User: How can a small binder cover a patch where greasy side chains sit among charged ones, without stranding polar groups away from water? The target is a bacterial thioesterase domain-containing protein.

Target: MSEHKPPTHEDVIEYLRDIEPRTVHQTLGLRITRFAAEGCVVETEVDARLFQHAGIVHGGIYALMAESAASTAAAFAVDVSQFRVAGQEISCSHVRPATGGSLRAEARLIHRGKSSLVYLADVENDGKLVSTCRITMAVRPLAG

Starting binder: RRRRRRRDDDDDDDDEEELEELEEAYEQLEKMIAKLLRAIAGTSNPRVQPQLLAQLYFYAYVFPQAADLIERLRRQ

Backbone model:
């Protein structure tokens, strides 16, 4: 309840305990395994939670992982004390199915503008390309 | 930049590169947390402060070490 005091360790731990089970990352087992302003990696193991009706990974999972990787990288690419980022556009070509193993989405920054960042992201299943994506992240001032 | 996994005894080199990348990311995280904490302390704007807190909590959500970093840096 601090008006403008930094949170304590206990405040952070309590917040995380409340929010963690309510995220798509927790629900689907997505992990951020590398991050930098230039790019991030999101990984998960394939299991039935990711399947669509025909028993292969739903293509939307690839898009979700790609945007998560880009969104995370974008949060490190801007001064978050003055700006926030939000997904604006994603385009994916899903080129191969997946039924097991692991998925790895790697996003790399290809354009830094004043109000936008553009990433390319490839999603691989055990080293084989399953989707290639382009993501535009909007950069907006806080309180705007 | 794409990384290739080796299938031989050179795994130690890949591990060292990953550790260096993690250390650089940790330093960047520390800098951002420090900026967020200073901004939180410097504003009473009720529309801005929740957004700063949300960014700070996002870092804490993503990185297991972030809670300890936040505590250490808030004392400064």
């Amino acid at each position: 309840m601090s008006e403008h005091k930094p949170p304590t360790h206990e405040d952070v731990i309590e917040y995380l305990r409340d929010i963690e089970p309510r995220t798509v990352h927790q629900t689907l087992g997505l992990r951020i395994t590398r991050f930098a302003a230039e790019g991030c990696v999101v990984e998960t193991e394939v299991d039935a939670r990711l399947f669509q009706h025909a028993g292969i990974v739903h293509g939307g999972i690839y898009a979700l992982m790609a945007e998560s990787a880009a969104s995370t990288a974008a949060a490190f690419a801007v001064d978050v004390s003055q700006f926030r980022v939000a997904g604006q556009e994603i385009s994916c070509s899903h080129v191969r199915p997946a039924t097991g193993g692991s998925l790895r989405a790697e996003a790399r920054l290809i354009h830094r503008g004043k109000s936008s960042l553009v990433y390319l992201a490839d999603v691989e299943n055990d080293g084989k390309l399953v989707s290639t994506c382009r993501i535009t992240m909007a950069v907006r001032p806080l309180a705007g | 930049r794409r990384r290739r996994r080796r299938r031989d005894d050179d795994d130690d080199d890949d591990d060292e590169e990953e550790l260096e990348e993690l250390e650089e990311a940790y330093e960047q995280l520390e800098k951002m947390i420090a900026k967020l904490l200073r901004a939180i302390a410097g504003t009473s704007n009720p529309r801005v402060q929740p957004q700063l807190l949300a960014q700070l909590y996002f870092y804490a959500y993503v990185f297991p070490q972030a809670a300890d970093l936040i505590e250490r840096l808030r004392r400064q």

Model: It must pair nonpolar surfaces while giving buried polar groups partners. All structures and outcomes here are computed predictions, untested by experiment. Mutations are in the binder, and the residues they touch are the target's. Each step is compared with the parent sequence, the best design so far.

User: In the first helix, A25 rests on target F35, K35 forms a salt bridge with D79, and I40 grazes H4, K5 and P6. Any binding penalty from A25K, K35I and I40K?

Model: Yes, a large predicted penalty, with no reliable pose. Losing the salt bridge or putting charge against a ring may contribute.

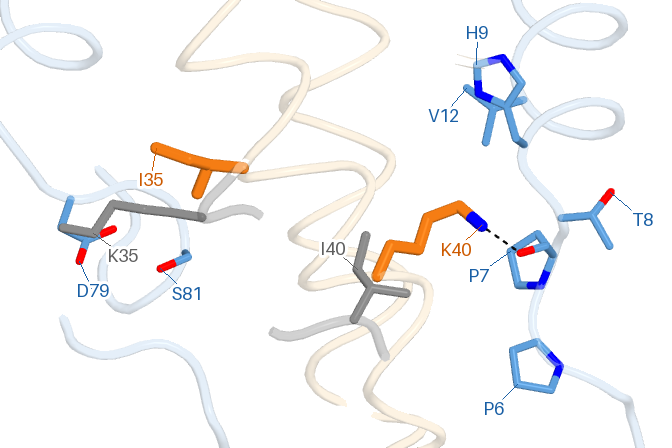
K35I and I40K near target P6, H9 and D79, with old side chains gray, new ones orange and target residues blue. These views use one predicted model apiece and draw its polar contacts as dashes; the description keeps to bonds found in a majority of the models.

User: Loop residue S44 brushes H4. In the second helix, Q51 touches L142 and hydrogen-bonds to A143's backbone, while E71 bonds to H9's. Does binding go down after S44H, Q51Y and E71Q?

Model: Yes, predicted binding falls, and placement is uncertain. Tyrosine may not reproduce glutamine's backbone bond.

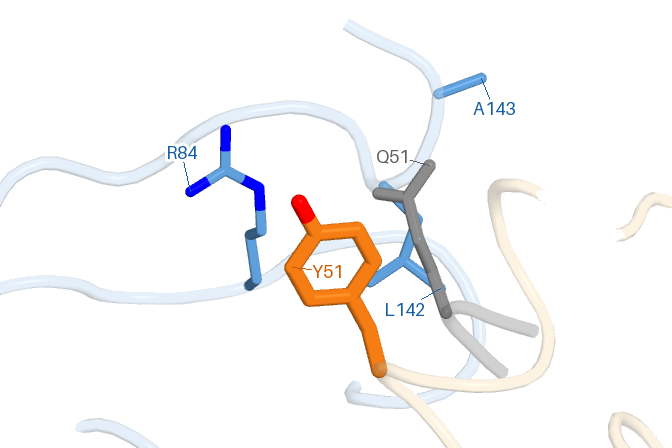
Q51Y beside target R84, L142 and A143.

User: Back at the F35 and A143 contacts, does the A25V, Q51S variant hold on as well?

Model: No, far less well in the model, which finds no dependable pose. Serine may be too short to reach A143.

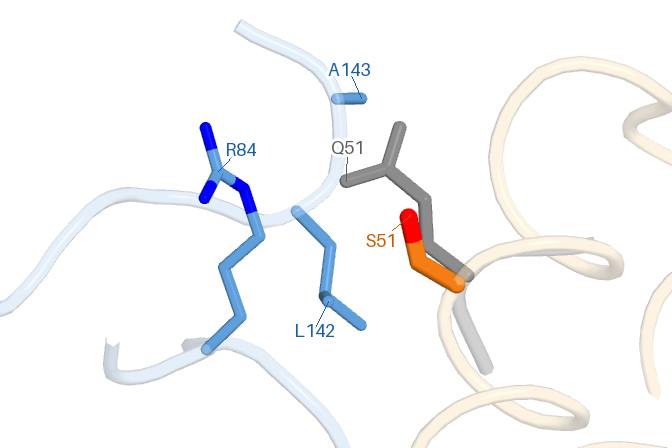
Q51S with target R84, L142 and A143.

User: Y26 skims F35, L29 lies against F76, and L53 meets P7. Will the target be bound less tightly after Y26D, L29D and L53I?

Model: Yes, less tightly by prediction, without a settled pose. Aspartates probably pay to shed water beside aromatic rings.

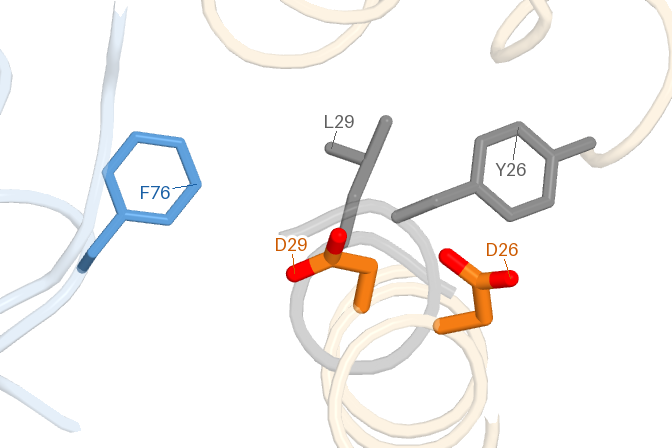
L29D and Y26D with target F76.

User: M32 sits against V80, and loop residue R47 just reaches A143. Any penalty from M32F and R47I?

Model: Yes, a computed penalty, with the pose unresolved. A rigid ring may fit less easily than flexible methionine.

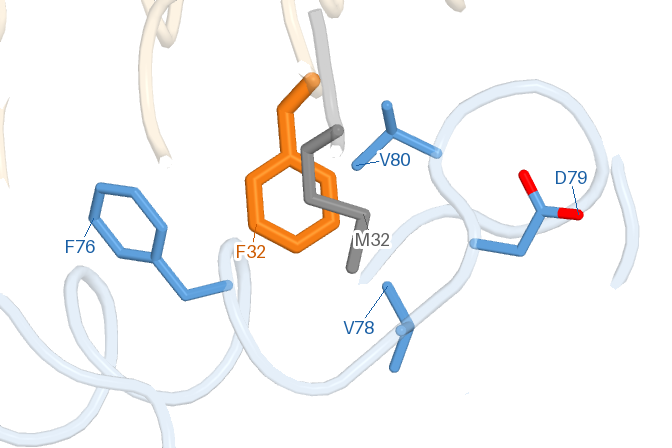
M32F near target F76, D79 and V80.

User: L36 also touches V80. Does binding drop with Y26F, M32W and L36Q?

Model: Yes, sharply, and no convincing complex is predicted. Added bulk and polarity around V80 are both plausible causes.

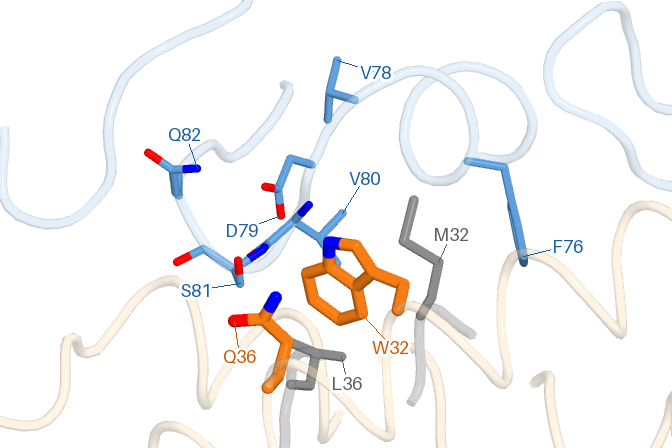
M32W and L36Q laid onto the parent's pose near target V80 and S81.

User: A60 contacts L16, and V62 contacts I32. Y61 lies along L16, E20 and T23, hydrogen-bonding to T23. Does A60N, Y61L, V62I hold on as well?

Model: No, the predicted hold is weaker and the arrangement unclear. Leucine lacks tyrosine's hydroxyl, which may matter.

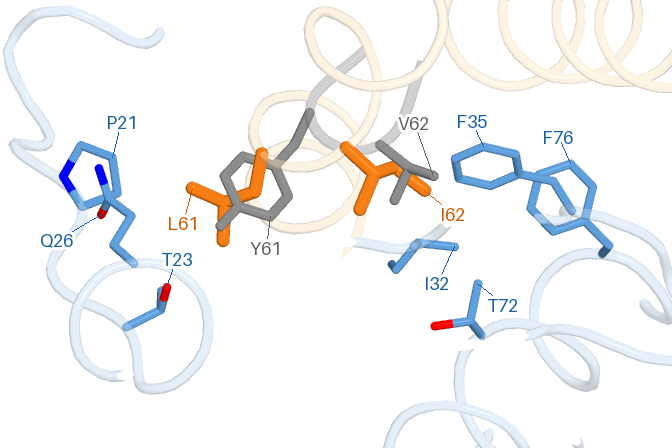
Y61L and V62I near target T23, I32 and T72.

User: Q55 touches V80 and bonds to F83's backbone. Is binding looser after Q55I together with A25Y, facing F35?

Model: Yes, much looser in the prediction, with no trustworthy pose. Isoleucine's side chain cannot hydrogen-bond, and tyrosine may crowd F35.

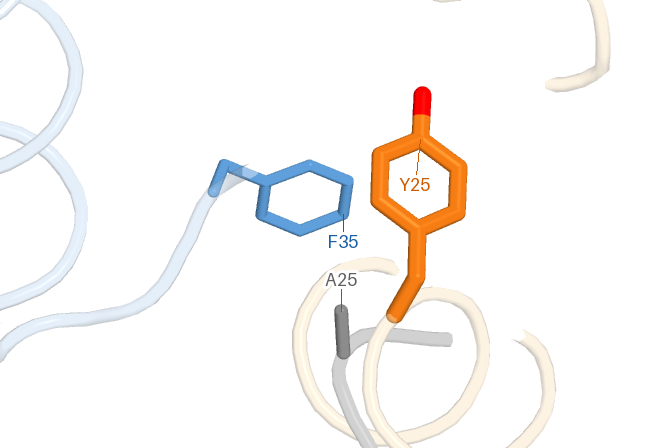
A25Y laid onto the parent's pose beside target F35.

User: Q49 leans on H4. Any penalty from Q49N alone?

Model: Yes, one is predicted. The amide's reach shortens, but with no reliable pose, contacts cannot explain the loss.

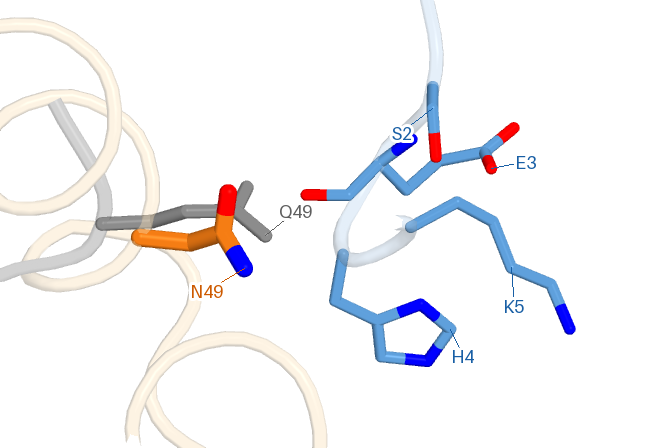
Q49N laid onto the parent's pose near target E3, H4 and K5.

User: Q28 touches F76 and bonds to its backbone, Y57 covers V12 and Y15, and A25 faces F35. Does binding fall with A25W, Q28Y and Y57W?

Model: Yes, computed binding falls and the pose is doubtful. Every substitution at 25 enlarges alanine and fares worse, suggesting limited room, though none comes alone.

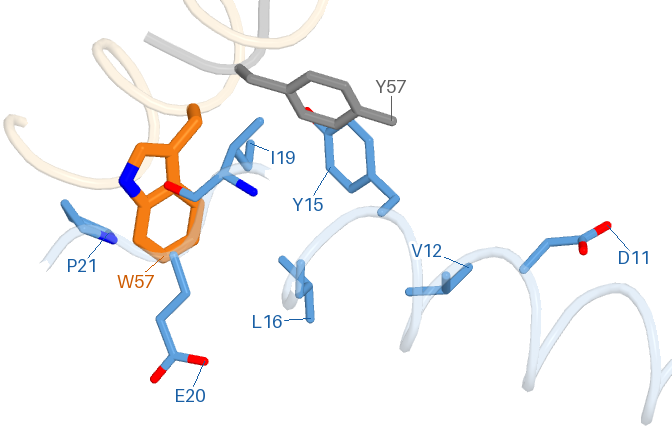
Y57W near target V12, Y15 and L16.

User: L52 meets S81 and L142, Q55 bonds to F83, and F58 touches T72. Does L52M, Q55Y, F58L keep its hold?

Model: No, it is predicted to hold far less well, with no clear placement. Losing the amide at 55 is again a suspect. The starting design remains the parent sequence.

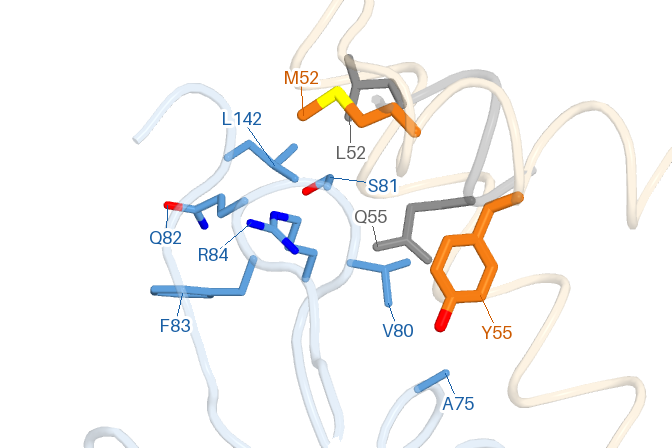
Q55Y and L52M laid onto the parent's pose near target V80, F83 and L142.

User: Y59 bonds to A75's backbone and touches F76 and V80, while Q55 reaches F83 and V62 meets I32. Is the target bound less tightly after Q55N, Y59I and V62L?

Model: No, far more tightly in the prediction, and all three enter the parent sequence. The pose shifts. N55 bonds to the backbones of both V80 and F83, I59 sits against A75, and L62 reaches H25, I32 and T72. Smaller side chains at 55 and 59 may let the helix settle better, but no mutation can be credited individually.

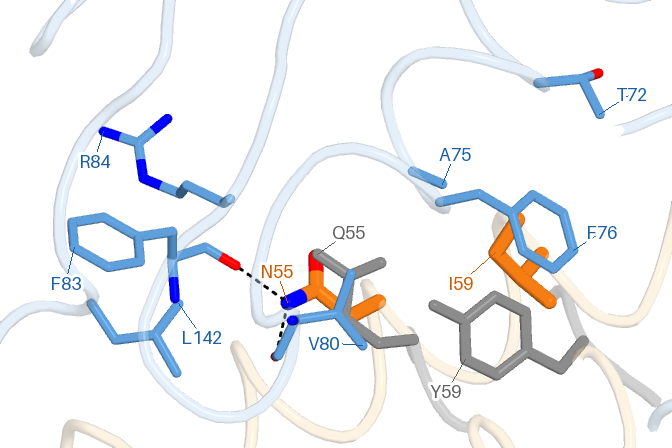
Q55N and Y59I near target A75, V80 and F83.

User: E18, in the first helix, has no lasting target contact. Any penalty from E18R?

Model: None; it is a predicted bonus and is kept. R18 makes no lasting contact either. Binder L22 gains F35 and A25 gains F76, while Y26 leaves F35. Arginine may ease repulsion in this acidic stretch of the binder, but the contacts don't establish why it helps.

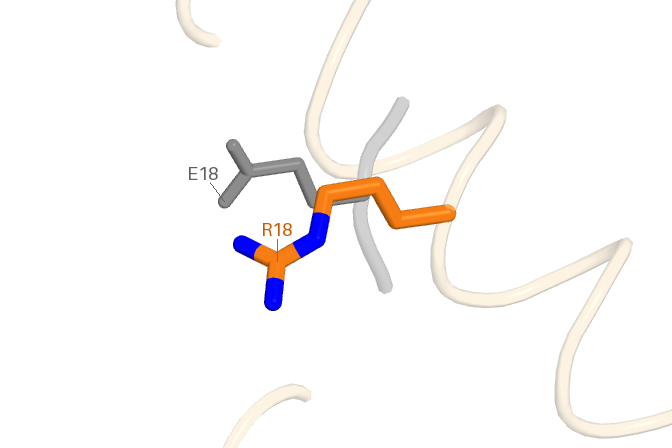
E18R, with no target residue close enough to draw.

User: Q51 now touches R84 and L142 and bonds to A143, N55 bonds to V80 and F83, and R74 has no steady partner. Does binding decline with Q51E, N55Q and R74E?

Model: Yes, predicted binding declines, so the parent sequence stands. The pose shifts, yet those backbone bonds survive. E51 loses its packing on R84, and E74 touches H9 near target E10, where like charges may repel.

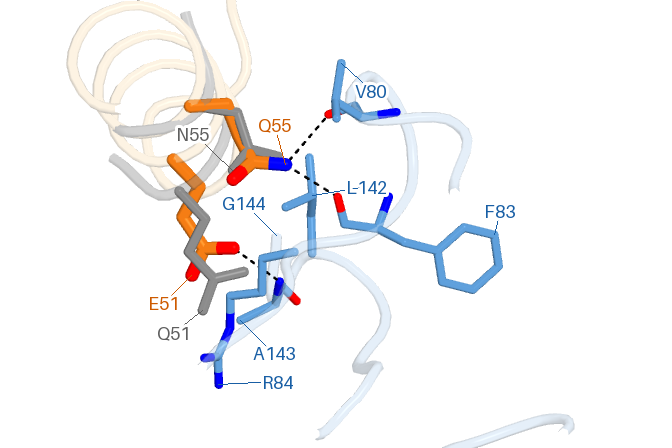
N55Q and Q51E near target V80, F83, R84 and A143.

User: A60 now only grazes V12 and L16, and P64 has no steady contact. Does A60G, P64L hold on as well?

Model: Yes, and even better by prediction, so both carry forward. G60 still only grazes, but L64 nestles against I13, L16 and R17. Binder F63 gains I13 and Q65 bonds to E20, although Y61 leaves E20. Leucine plausibly covers a greasy patch while restoring the helical backbone bond that proline cannot donate. Its effect is not separated from glycine's.

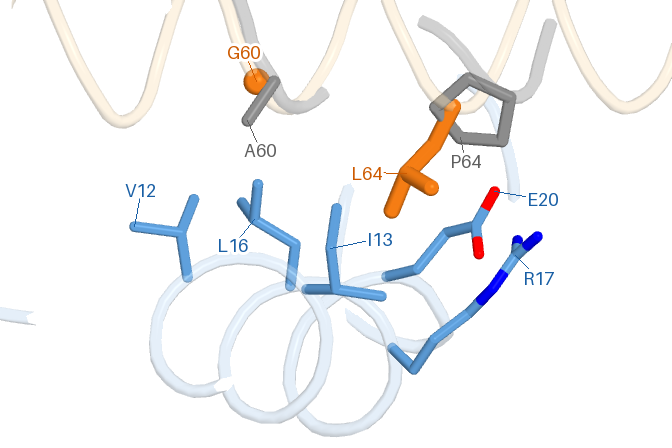
P64L and A60G near target I13, L16 and R17.

User: R72 sits near the similarly charged target R31. Is binding less tight after R72E?

Model: No, about equally tight in the model, so R72 stays. E72 forms a salt bridge with R31, but water may screen the pair enough to make it worth little.

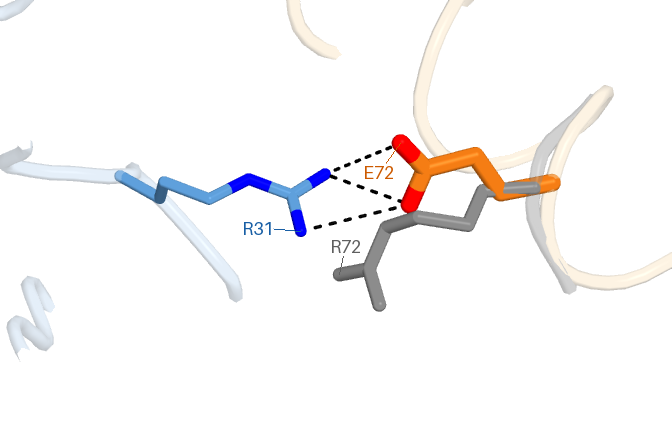
R72E beside target R31.

User: L36 touches V80 and S81, and Q49 now hydrogen-bonds to H4. Any penalty from L36V and Q49L?

Model: None predicted, and no bonus either, so neither is kept. V36 retains both contacts, while L49 lets go of H4. That bond seems dispensable here, so lost reach to H4 is a doubtful explanation for Q49N.

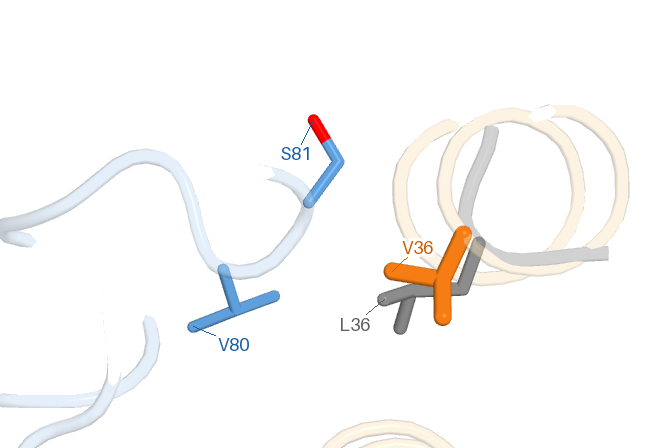
L36V beside target V80 and S81.

User: F58 lies against S71 and A75. D68 forms a salt bridge with R17 but sits near E20. Does binding go down with F58Y and D68R?

Model: No, it stays about level in the prediction, and the parent sequence is unchanged. Y58 bonds to the backbones of S71 and T72, perhaps only repaying the cost of dehydrating its hydroxyl. R68 pairs with E20 but approaches R17, trading one attraction and repulsion for another.

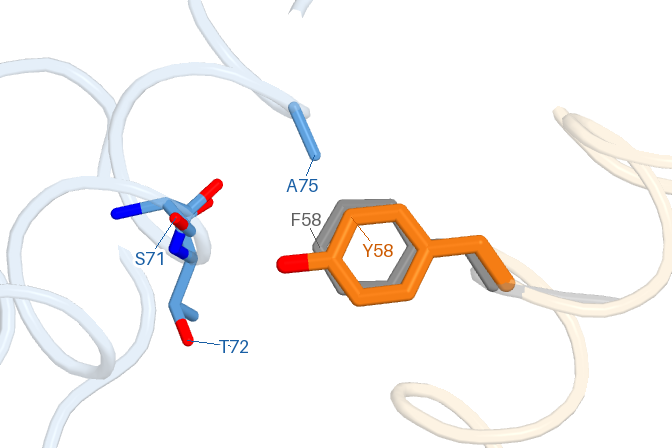
F58Y near target S71, T72 and A75.

User: Which design comes out best, and what does this target want?

Model: The best carries E18R, Q55N, Y59I, A60G, V62L and P64L. It is predicted to bind far better than the start, with a confidently modelled interface.

Final binder: RRRRRRRDDDDDDDDEERLEELEEAYEQLEKMIAKLLRAIAGTSNPRVQPQLLANLYFIGYLFLQAADLIERLRRQ

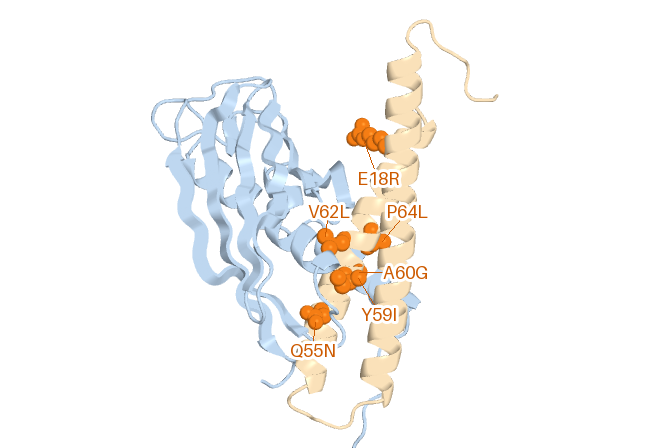
The whole final complex, with the target pale blue, the binder pale orange and side chains that differ from the start as orange spheres.

The predictions favor a largely nonpolar face with well-placed amides. On the binder's first helix, that means small A25 and leucines at 22 and 29 against target F35 and F76, an aliphatic residue at 36 against V80, and K35 paired with D79. On the second, they favor Q51 and N55 bonding to exposed target backbone, I59 and L62 against V80 and T72, and Y57, F63 and L64 over the target helix from V12 to R17. Away from direct contact, arginine beats glutamate at 18.

They disfavor bulk at 25 and 32, charge facing the target's aromatic rings, loss of the amide at 51 or 55, and an acid near target E10, although these lessons come from combined mutations. Reversing the charge at 68 or 72 brings no predicted gain in the variants tried.